Researcher: The target is a CxxC-x17-CxxC domain-containing protein from Oscillospiraceae, possibly just one domain of it, and the binder is a helical minibinder of 93 residues.

Target sequence: MYEDKTLVCKDCGKEFVFTAGEQEFYASRGTREMFEATCAACGKVARVPFQPREDRPVYCSECFAKMKENG

Starting design: SNALDALLAADPHFLRLFVLYNMRAQYVLGGEPPPPALRGMSYSELIRILEEFRRRIRRYIRENRDRSPELVRDLEETLMFTDMNIFFAKKAQ

Backbone model:
């Protein structure tokens, strides 16, 4: 059973809580899974760390870099 | 990679940021409902967390560029998705 932990940041000294839910999520290993999706801009396969959905566009690294340049 | 796992075990703050990043990716980019740990967290707060995570990733890349190509590759991939999360989270506000 996981319990909230109060930890101290090594860099700035501020306290933060690592909640039981966050710990449980990490233990499930869901944070390391990769999925394949089709890039909405170029049509190439992209690998992403989340489950793709049909109703949301996914972008590969190349297309995302171009989108940042337009901004 | 084994090097990234070792880094996460050695730096609990970075581990927590990594966990929040992965939860956030499932919520924002994947369109999933937010997991319980993120409910009630504003987009502004998540953006600040992701920006802190990005800063630490960049530091670790600089510190390890000549020593651990496996770790740097994993961190660069994580950095790209963190940038993507920040970009789209700001657009969604």
């Amino acid at each position: 059973m996981y319990e909230d932990k109060t930890l101290v940041c090594k860099d700035c000294g501020k306290e933060f809580v690592f909640t039981a839910g966050e710990q449980e999520f990490y233990a499930s290993r869901g944070t390391r899974e990769m999925f394949e999706a089709t890039c909405a801009a170029c049509g190439k396969v992209a690998r992403v760390p989340f489950q793709p959905r049909e109703d949301r566009p996914v972008y590969c690294s190349e297309c995302f870099a171009k989108m940042k340049e337009n901004g | 990679s084994n090097a990234l796992d070792a880094l996460l075990a050695a730096d609990p703050h970075f581990l927590r940021l990594f966990v929040l990043y992965n939860m956030r990716a499932q919520y924002v980019l994947g369109g999933e409902p937010p997991p319980p740990a993120l409910r009630g967290m504003s987009y502004s707060e998540l953006i600040r967390i992701l920006e802190e995570f990005r800063r630490r990733i960049r530091r670790y890349i600089r510190e390890n560029r000549d020593r651990s190509p496996e770790l740097v590759r994993d961190l660069e991939e994580t950095l790209m998705f963190t940038d993507m999360n920040i970009f789209f989270a700001k657009k969604a506000q």

What is the site like?

Modeller: It has aromatic patches around target F16, F18, F25 and Y26, around F50, and around Y59 and F64, with charged residues such as D11, E22, R32 and K68 among them. The binder meets it mainly through helices 2 and 4. All structures and binding effects here are computed predictions, not measurements.

Researcher: The first step makes R16→W and M23→K in binder helix 2. What happens?

Modeller: Predicted binding is reduced. R16 lies against target F16 and F18, hydrogen-bonds to the V17 backbone and pairs with E22, while M23 touches E22 and F25. Tryptophan cannot form that salt bridge, and lysine brings charge beside an aromatic ring. The variant has no reliable placement, and either mutation could be responsible.

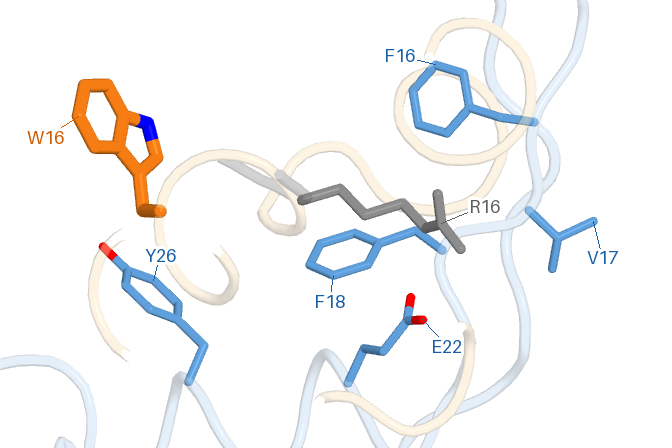
R16→W overlaid on the earlier pose near target F16, V17, F18 and E22, with the old side chain gray, the new one orange and target residues blue. Each close-up shows one of several predicted models, with close polar atoms joined by dashes; a bond that most other predictions lack is treated as absent in the text.

Researcher: What about P12→I, in the same helix?

Modeller: Predicted affinity falls, and the pose becomes uncertain. Binder P12 only grazes target L7, K10 and F16, so contacts explain little. Proline may help shape the start of the helix.

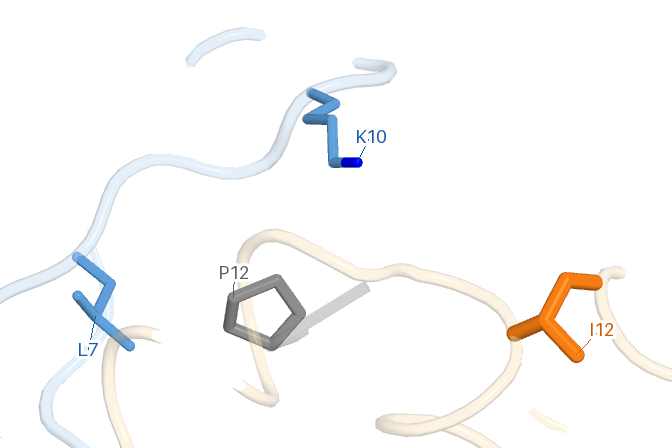
P12→I overlaid on the earlier pose, beside target L7 and K10.

Researcher: And R16→V alone?

Modeller: Predicted binding is weaker, with no dependable pose. Valine is too short to cover target F16 and F18 as arginine does, and offers nothing to E22 or the V17 backbone. Both replacements tried here lack arginine's flexible reach and positive tip, which probably matter.

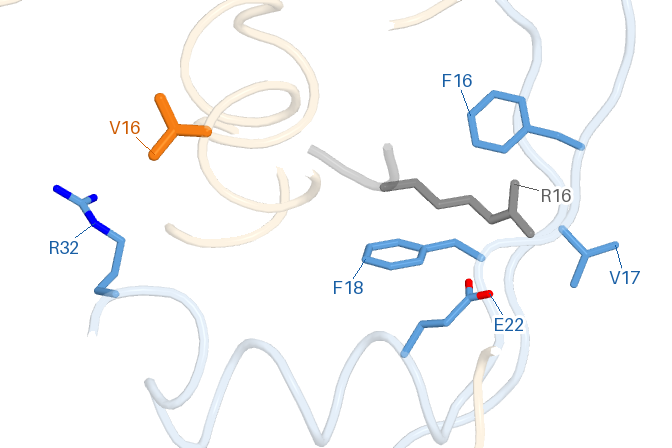
R16→V overlaid on the earlier pose, with target F16, V17, F18 and E22.

Researcher: How do D5→I and L8→R in helix 1 fare with F81→M in helix 4?

Modeller: Predicted affinity falls sharply. Binder D5 forms a salt bridge with target R32, L8 brushes Y26, and F81 rests on V48 and P49. The mutations remove an acid, add a positive charge and give up a ring. With no trustworthy new pose, the loss can't be divided among them.

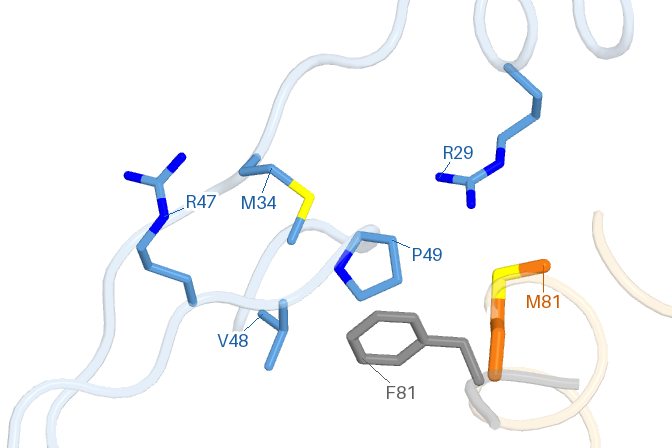
F81→M among target M34, R47, V48 and P49.

Researcher: Next come R59→N in helix 3 and M84→Y in helix 4.

Modeller: Together they reduce predicted binding. Binder R59 pairs with target D11, which neutral asparagine cannot do in the same way. M84 sits against target F64, where a rigid tyrosine might fit poorly. Both explanations are tentative, since the variant's position is unresolved.

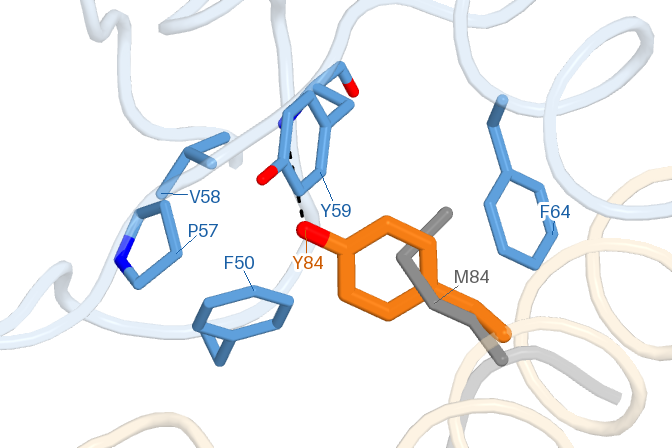
M84→Y near target F50, Y59 and F64.

Researcher: What do L15→F, F18→L and V19→T do in helix 2?

Modeller: They weaken predicted binding and leave the docking unclear. Binder L15 and V19 both nestle against target F18 and Y26, with V19 also reaching E22 and F25. Binder F18 just skims target T31 and R32. Changing size and polarity together may spoil this fit, but no single mutation is isolated.

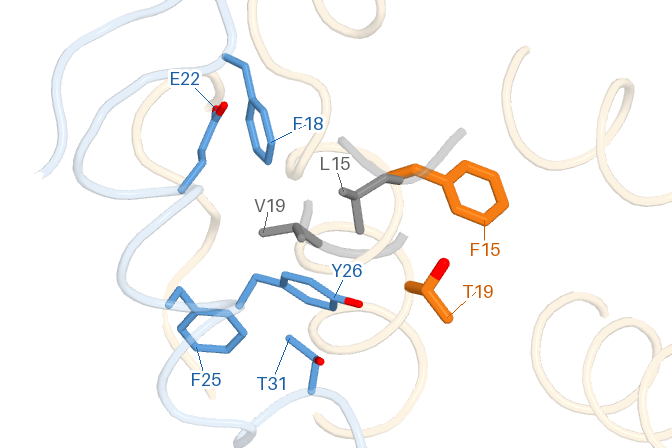
V19→T and L15→F overlaid on the earlier pose, against target F18, E22, F25 and Y26.

Researcher: Suppose the binder takes D5→Y and D11→Y, in helix 1 and the following loop.

Modeller: Predicted binding is reduced, and no clear pose emerges. Tyrosine cannot keep the salt bridge from binder D5 to target R32, and binder D11 loses its charge near target K10, which it hardly touches. Both variants lacking D5 do worse, though each carries other mutations.

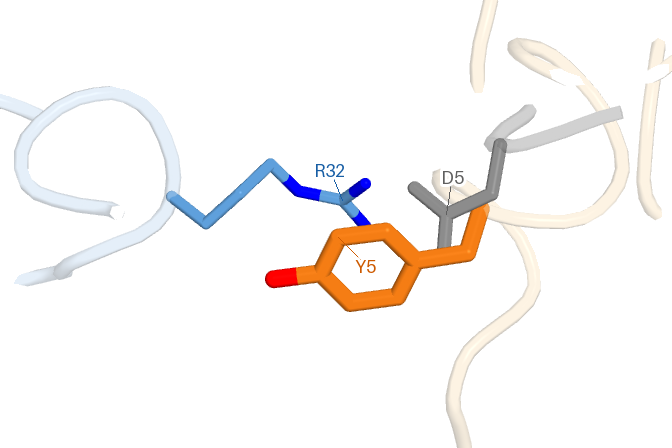
D5→Y overlaid on the earlier pose, beside target R32.

Researcher: Now take V19→T and N22→R in helix 2, with P35→R in the loop after it.

Modeller: Predicted binding is improved, making this the best design so far. Binder N22 touches target F25 and T31. Arginine keeps F25, reaches P49 and hydrogen-bonds to the backbones of T31, E33 and P49, plausibly because its long side chain can deliver donors to exposed carbonyls. T19 retains target E22 and Y26 but leaves F18 and F25, and R35 makes no lasting contact. The gain belongs to the set, though threonine at 19 is evidently tolerable here.

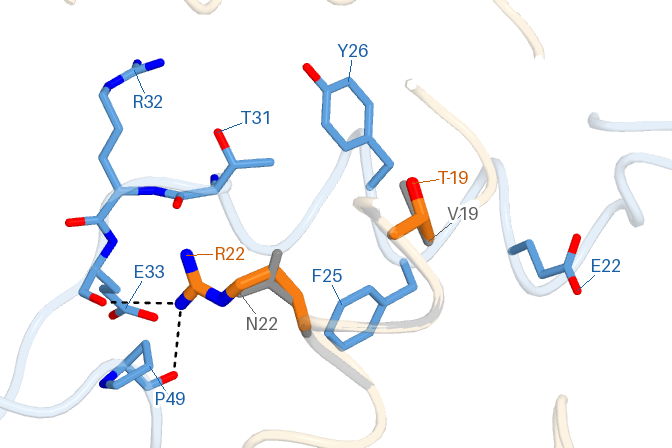
N22→R and V19→T with target E22, F25, Y26, T31, E33 and P49.

Researcher: On that design, what about R24→I in helix 2 and G31→V in the loop?

Modeller: Predicted affinity rises, and both carry forward. Binder G31 only brushes target R56, whereas valine lies against Q51 and R53 and forms a backbone hydrogen bond with Q51. Binder E32 also gains a salt bridge to target R29, while helix 4 loses some packing. Position 24 has no stable target contact either way, but could act through the binder's fold, so the credit is unsettled.

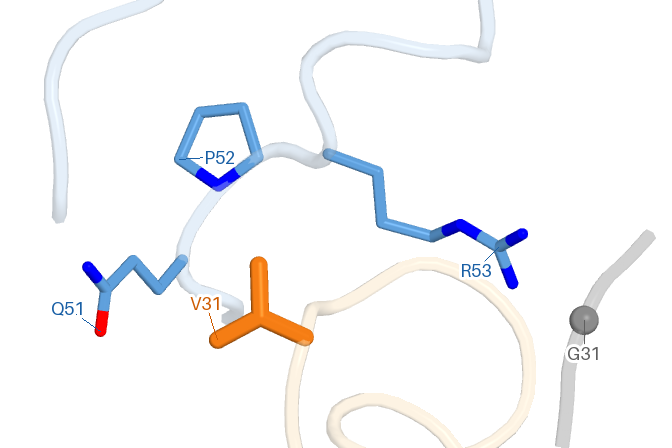
G31→V beside target Q51, P52 and R53, with the old binder overlaid on the new pose.

Researcher: And L29→V in helix 2?

Modeller: Predicted binding is weaker. Both side chains touch target F50, but the shorter valine may cover it less well and is less comfortable in a helix. The salt bridge between binder D5 and target R32 also disappears. L29 stays.

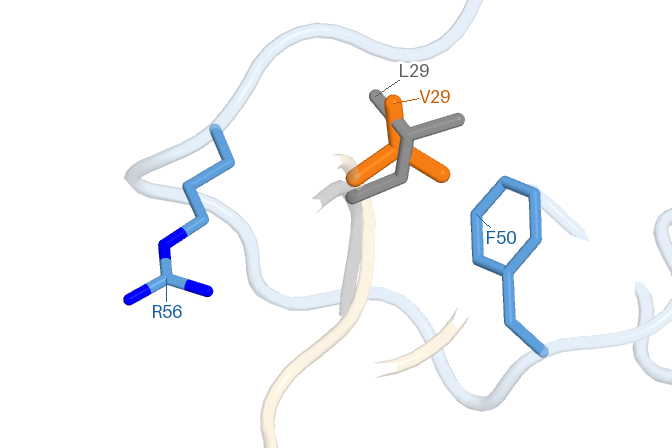
L29→V next to target F50 and R56.

Researcher: What follows from G30→A at the end of helix 2 and A37→E in the loop?

Modeller: Stronger predicted binding, so this becomes the best design so far. Binder G30 has only glancing contacts with target F50, Q51 and R53, while alanine sets a methyl group against F50 and favors a helix. E37 keeps alanine's contact with target E22 and adds G21, although an acid beside an acid is no obvious advantage. Binder V31 shifts from target Q51 to R56. Either mutation could supply the gain.

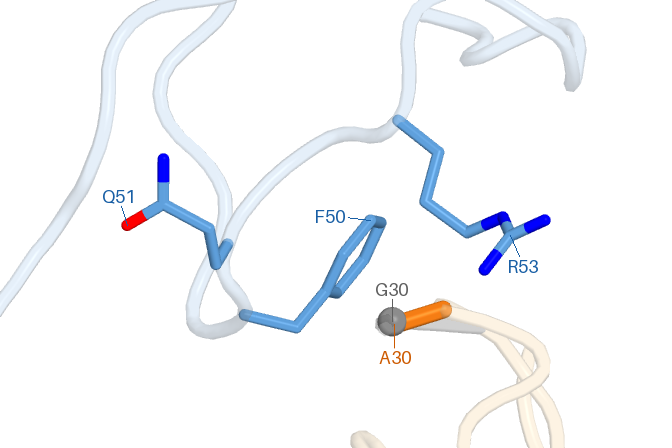
G30→A with target F50, Q51 and R53.

Researcher: How about returning two loop residues to their originals, V31→G and R35→P?

Modeller: Predicted binding is essentially unchanged, and neither is kept. Glycine gives up most of valine's contact with target R56. Proline loses arginine's contact with target F25, but also removes a positive charge near R29. Meanwhile binder T19 gains target F25 and F87 gains K68, so opposing effects may cancel.

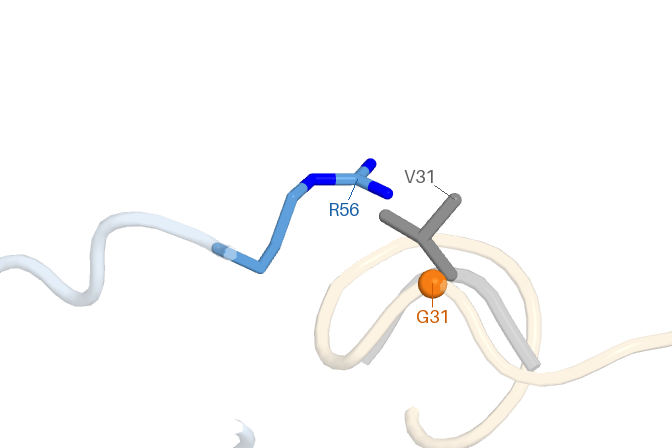
V31→G beside target R56.

Researcher: And E32→A in that loop?

Modeller: Predicted affinity stays about level. By now binder E32 only grazes target Q51, and alanine makes no consistent contact, so this side chain seems to contribute little. The design keeps E32.

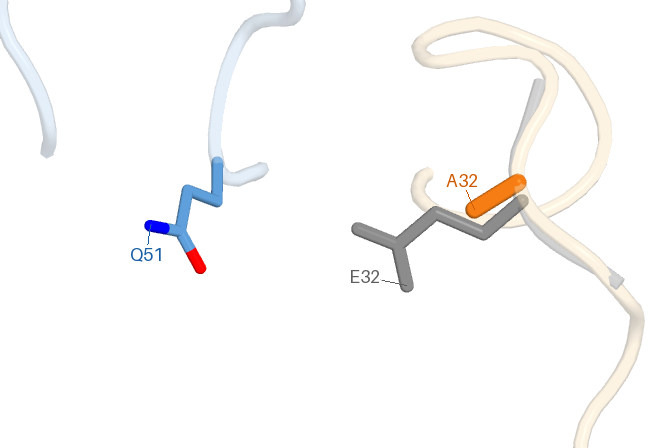
E32→A near target Q51.

Researcher: Consider A10→G in helix 1, P12→F in helix 2 and R35→K in the loop.

Modeller: Predicted binding is reduced. Glycine loses alanine's faint contact with target K10. Phenylalanine settles against L7, which proline only skims, and lysine keeps arginine's contact with F25. Binder D5 loses a hydrogen bond to target T31. The contacts don't clearly explain the drop, but glycine and the loss of proline might loosen the turn between the helices, consistent with P12→I.

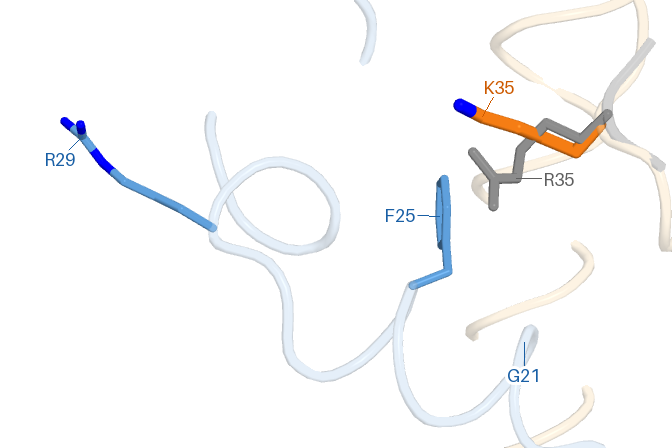
R35→K with target G21, F25 and R29.

Researcher: What does V31→G do by itself?

Modeller: It improves predicted binding and joins the best design so far. Glycine only brushes target R53 and R56, giving up valine's packing on R56, yet binder T19 gains target F25 and F87 gains K68. Perhaps a flexible loop lets the helices settle better now that A30 is present. Since adding R35→P erases the gain, arginine appears preferable at binder position 35. Valine's earlier gain may have depended on context or come from R24→I.

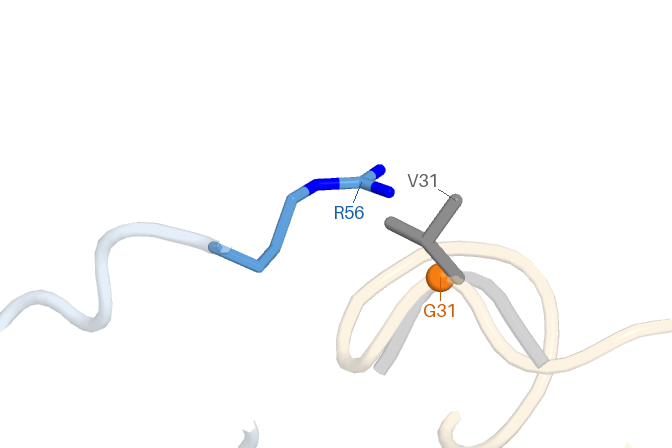
V31→G next to target R56.

Researcher: What about A25→L in helix 2?

Modeller: Predicted affinity rises, and leucine is kept. Binder A25 scarcely reaches target F50, whereas leucine rests on P49, probably filling space against that nonpolar ring. Binder L8 also gains target Y26 and Q26 hydrogen-bonds to R29, although R22 loses its bond to the P49 backbone.

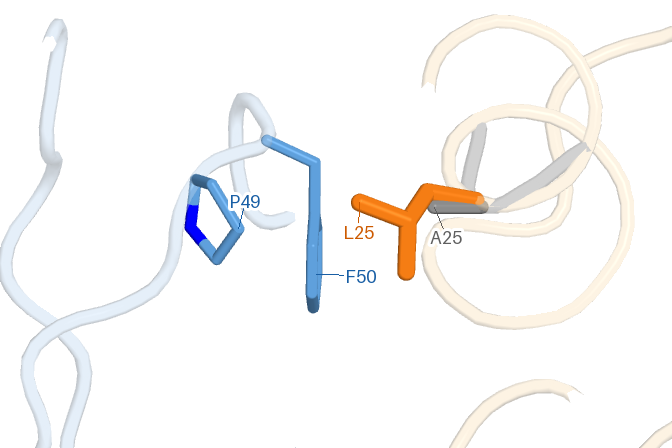
A25→L beside target P49 and F50.

Researcher: And L20→R in the same helix?

Modeller: Predicted binding is weaker. Leucine makes only slight contact with target E22, and arginine both lies against it and forms a salt bridge. However, binder R16 loses its packing on E22, and T19 trades target F25 for F18. The new arginine may compete with R16 for the same acid.

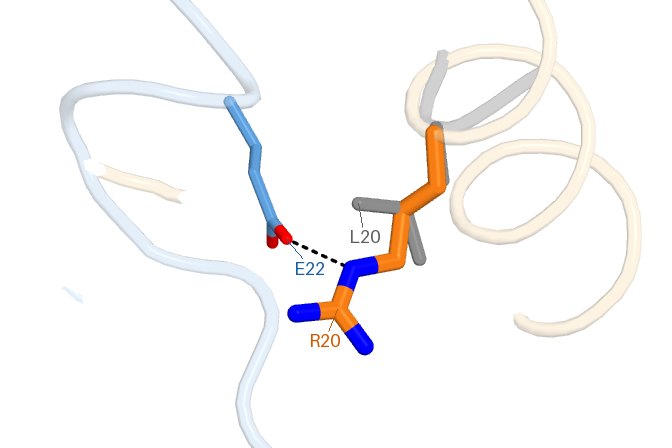
L20→R with target E22.

Researcher: Which design is best overall?

Modeller: The one from the A25→L step, with far stronger predicted binding than the start and a confidently modelled interface. It carries V19→T, N22→R, R24→I, A25→L, G30→A, P35→R and A37→E, with position 31 back to glycine.

Final design: SNALDALLAADPHFLRLFTLYRMILQYVLAGEPPRPELRGMSYSELIRILEEFRRRIRRYIRENRDRSPELVRDLEETLMFTDMNIFFAKKAQ

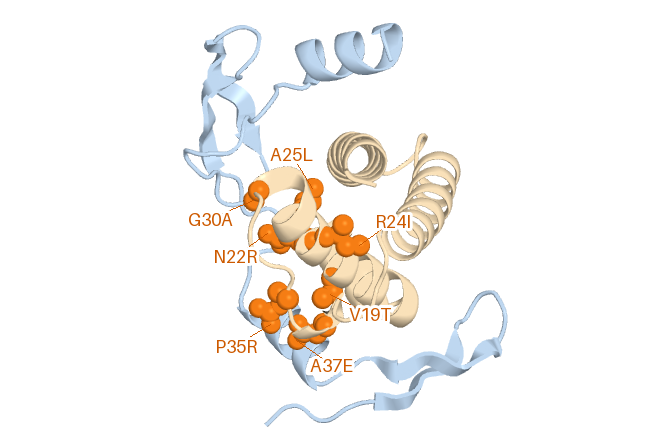
The final complex, with the target pale blue, the binder pale orange and side chains that differ from the start as orange spheres.

Researcher: So what does this target want from a binder?

Modeller: The predictions favor a helix that combines nonpolar packing with well-placed arginines. Binder R16 spans target F16, F18 and E22, while R22 reaches F25 and the loop backbone, though it arrived with other mutations. Binder L15, T19 and M23 cover the patch around target F25 and Y26. Leucines at 25 and 29, with a small alanine at 30, suit target P49 and F50, followed by glycine at 31 and arginine at 35.

On helix 4, the modelled interface uses hydrophobic F81 against target V48 and P49, and M84, F87 and F88 around F64. Binder R56 and R59 pair with target D11, and binder D74, E77 and D83 with target R32, R47 and K68. These positions, like D5 near target T31, are untested individually.

The predictions argue against replacing binder P12 with a bulky hydrophobic residue, removing the long positive side chain at 16, shortening L29, or adding an arginine at 20 beside the already paired target E22.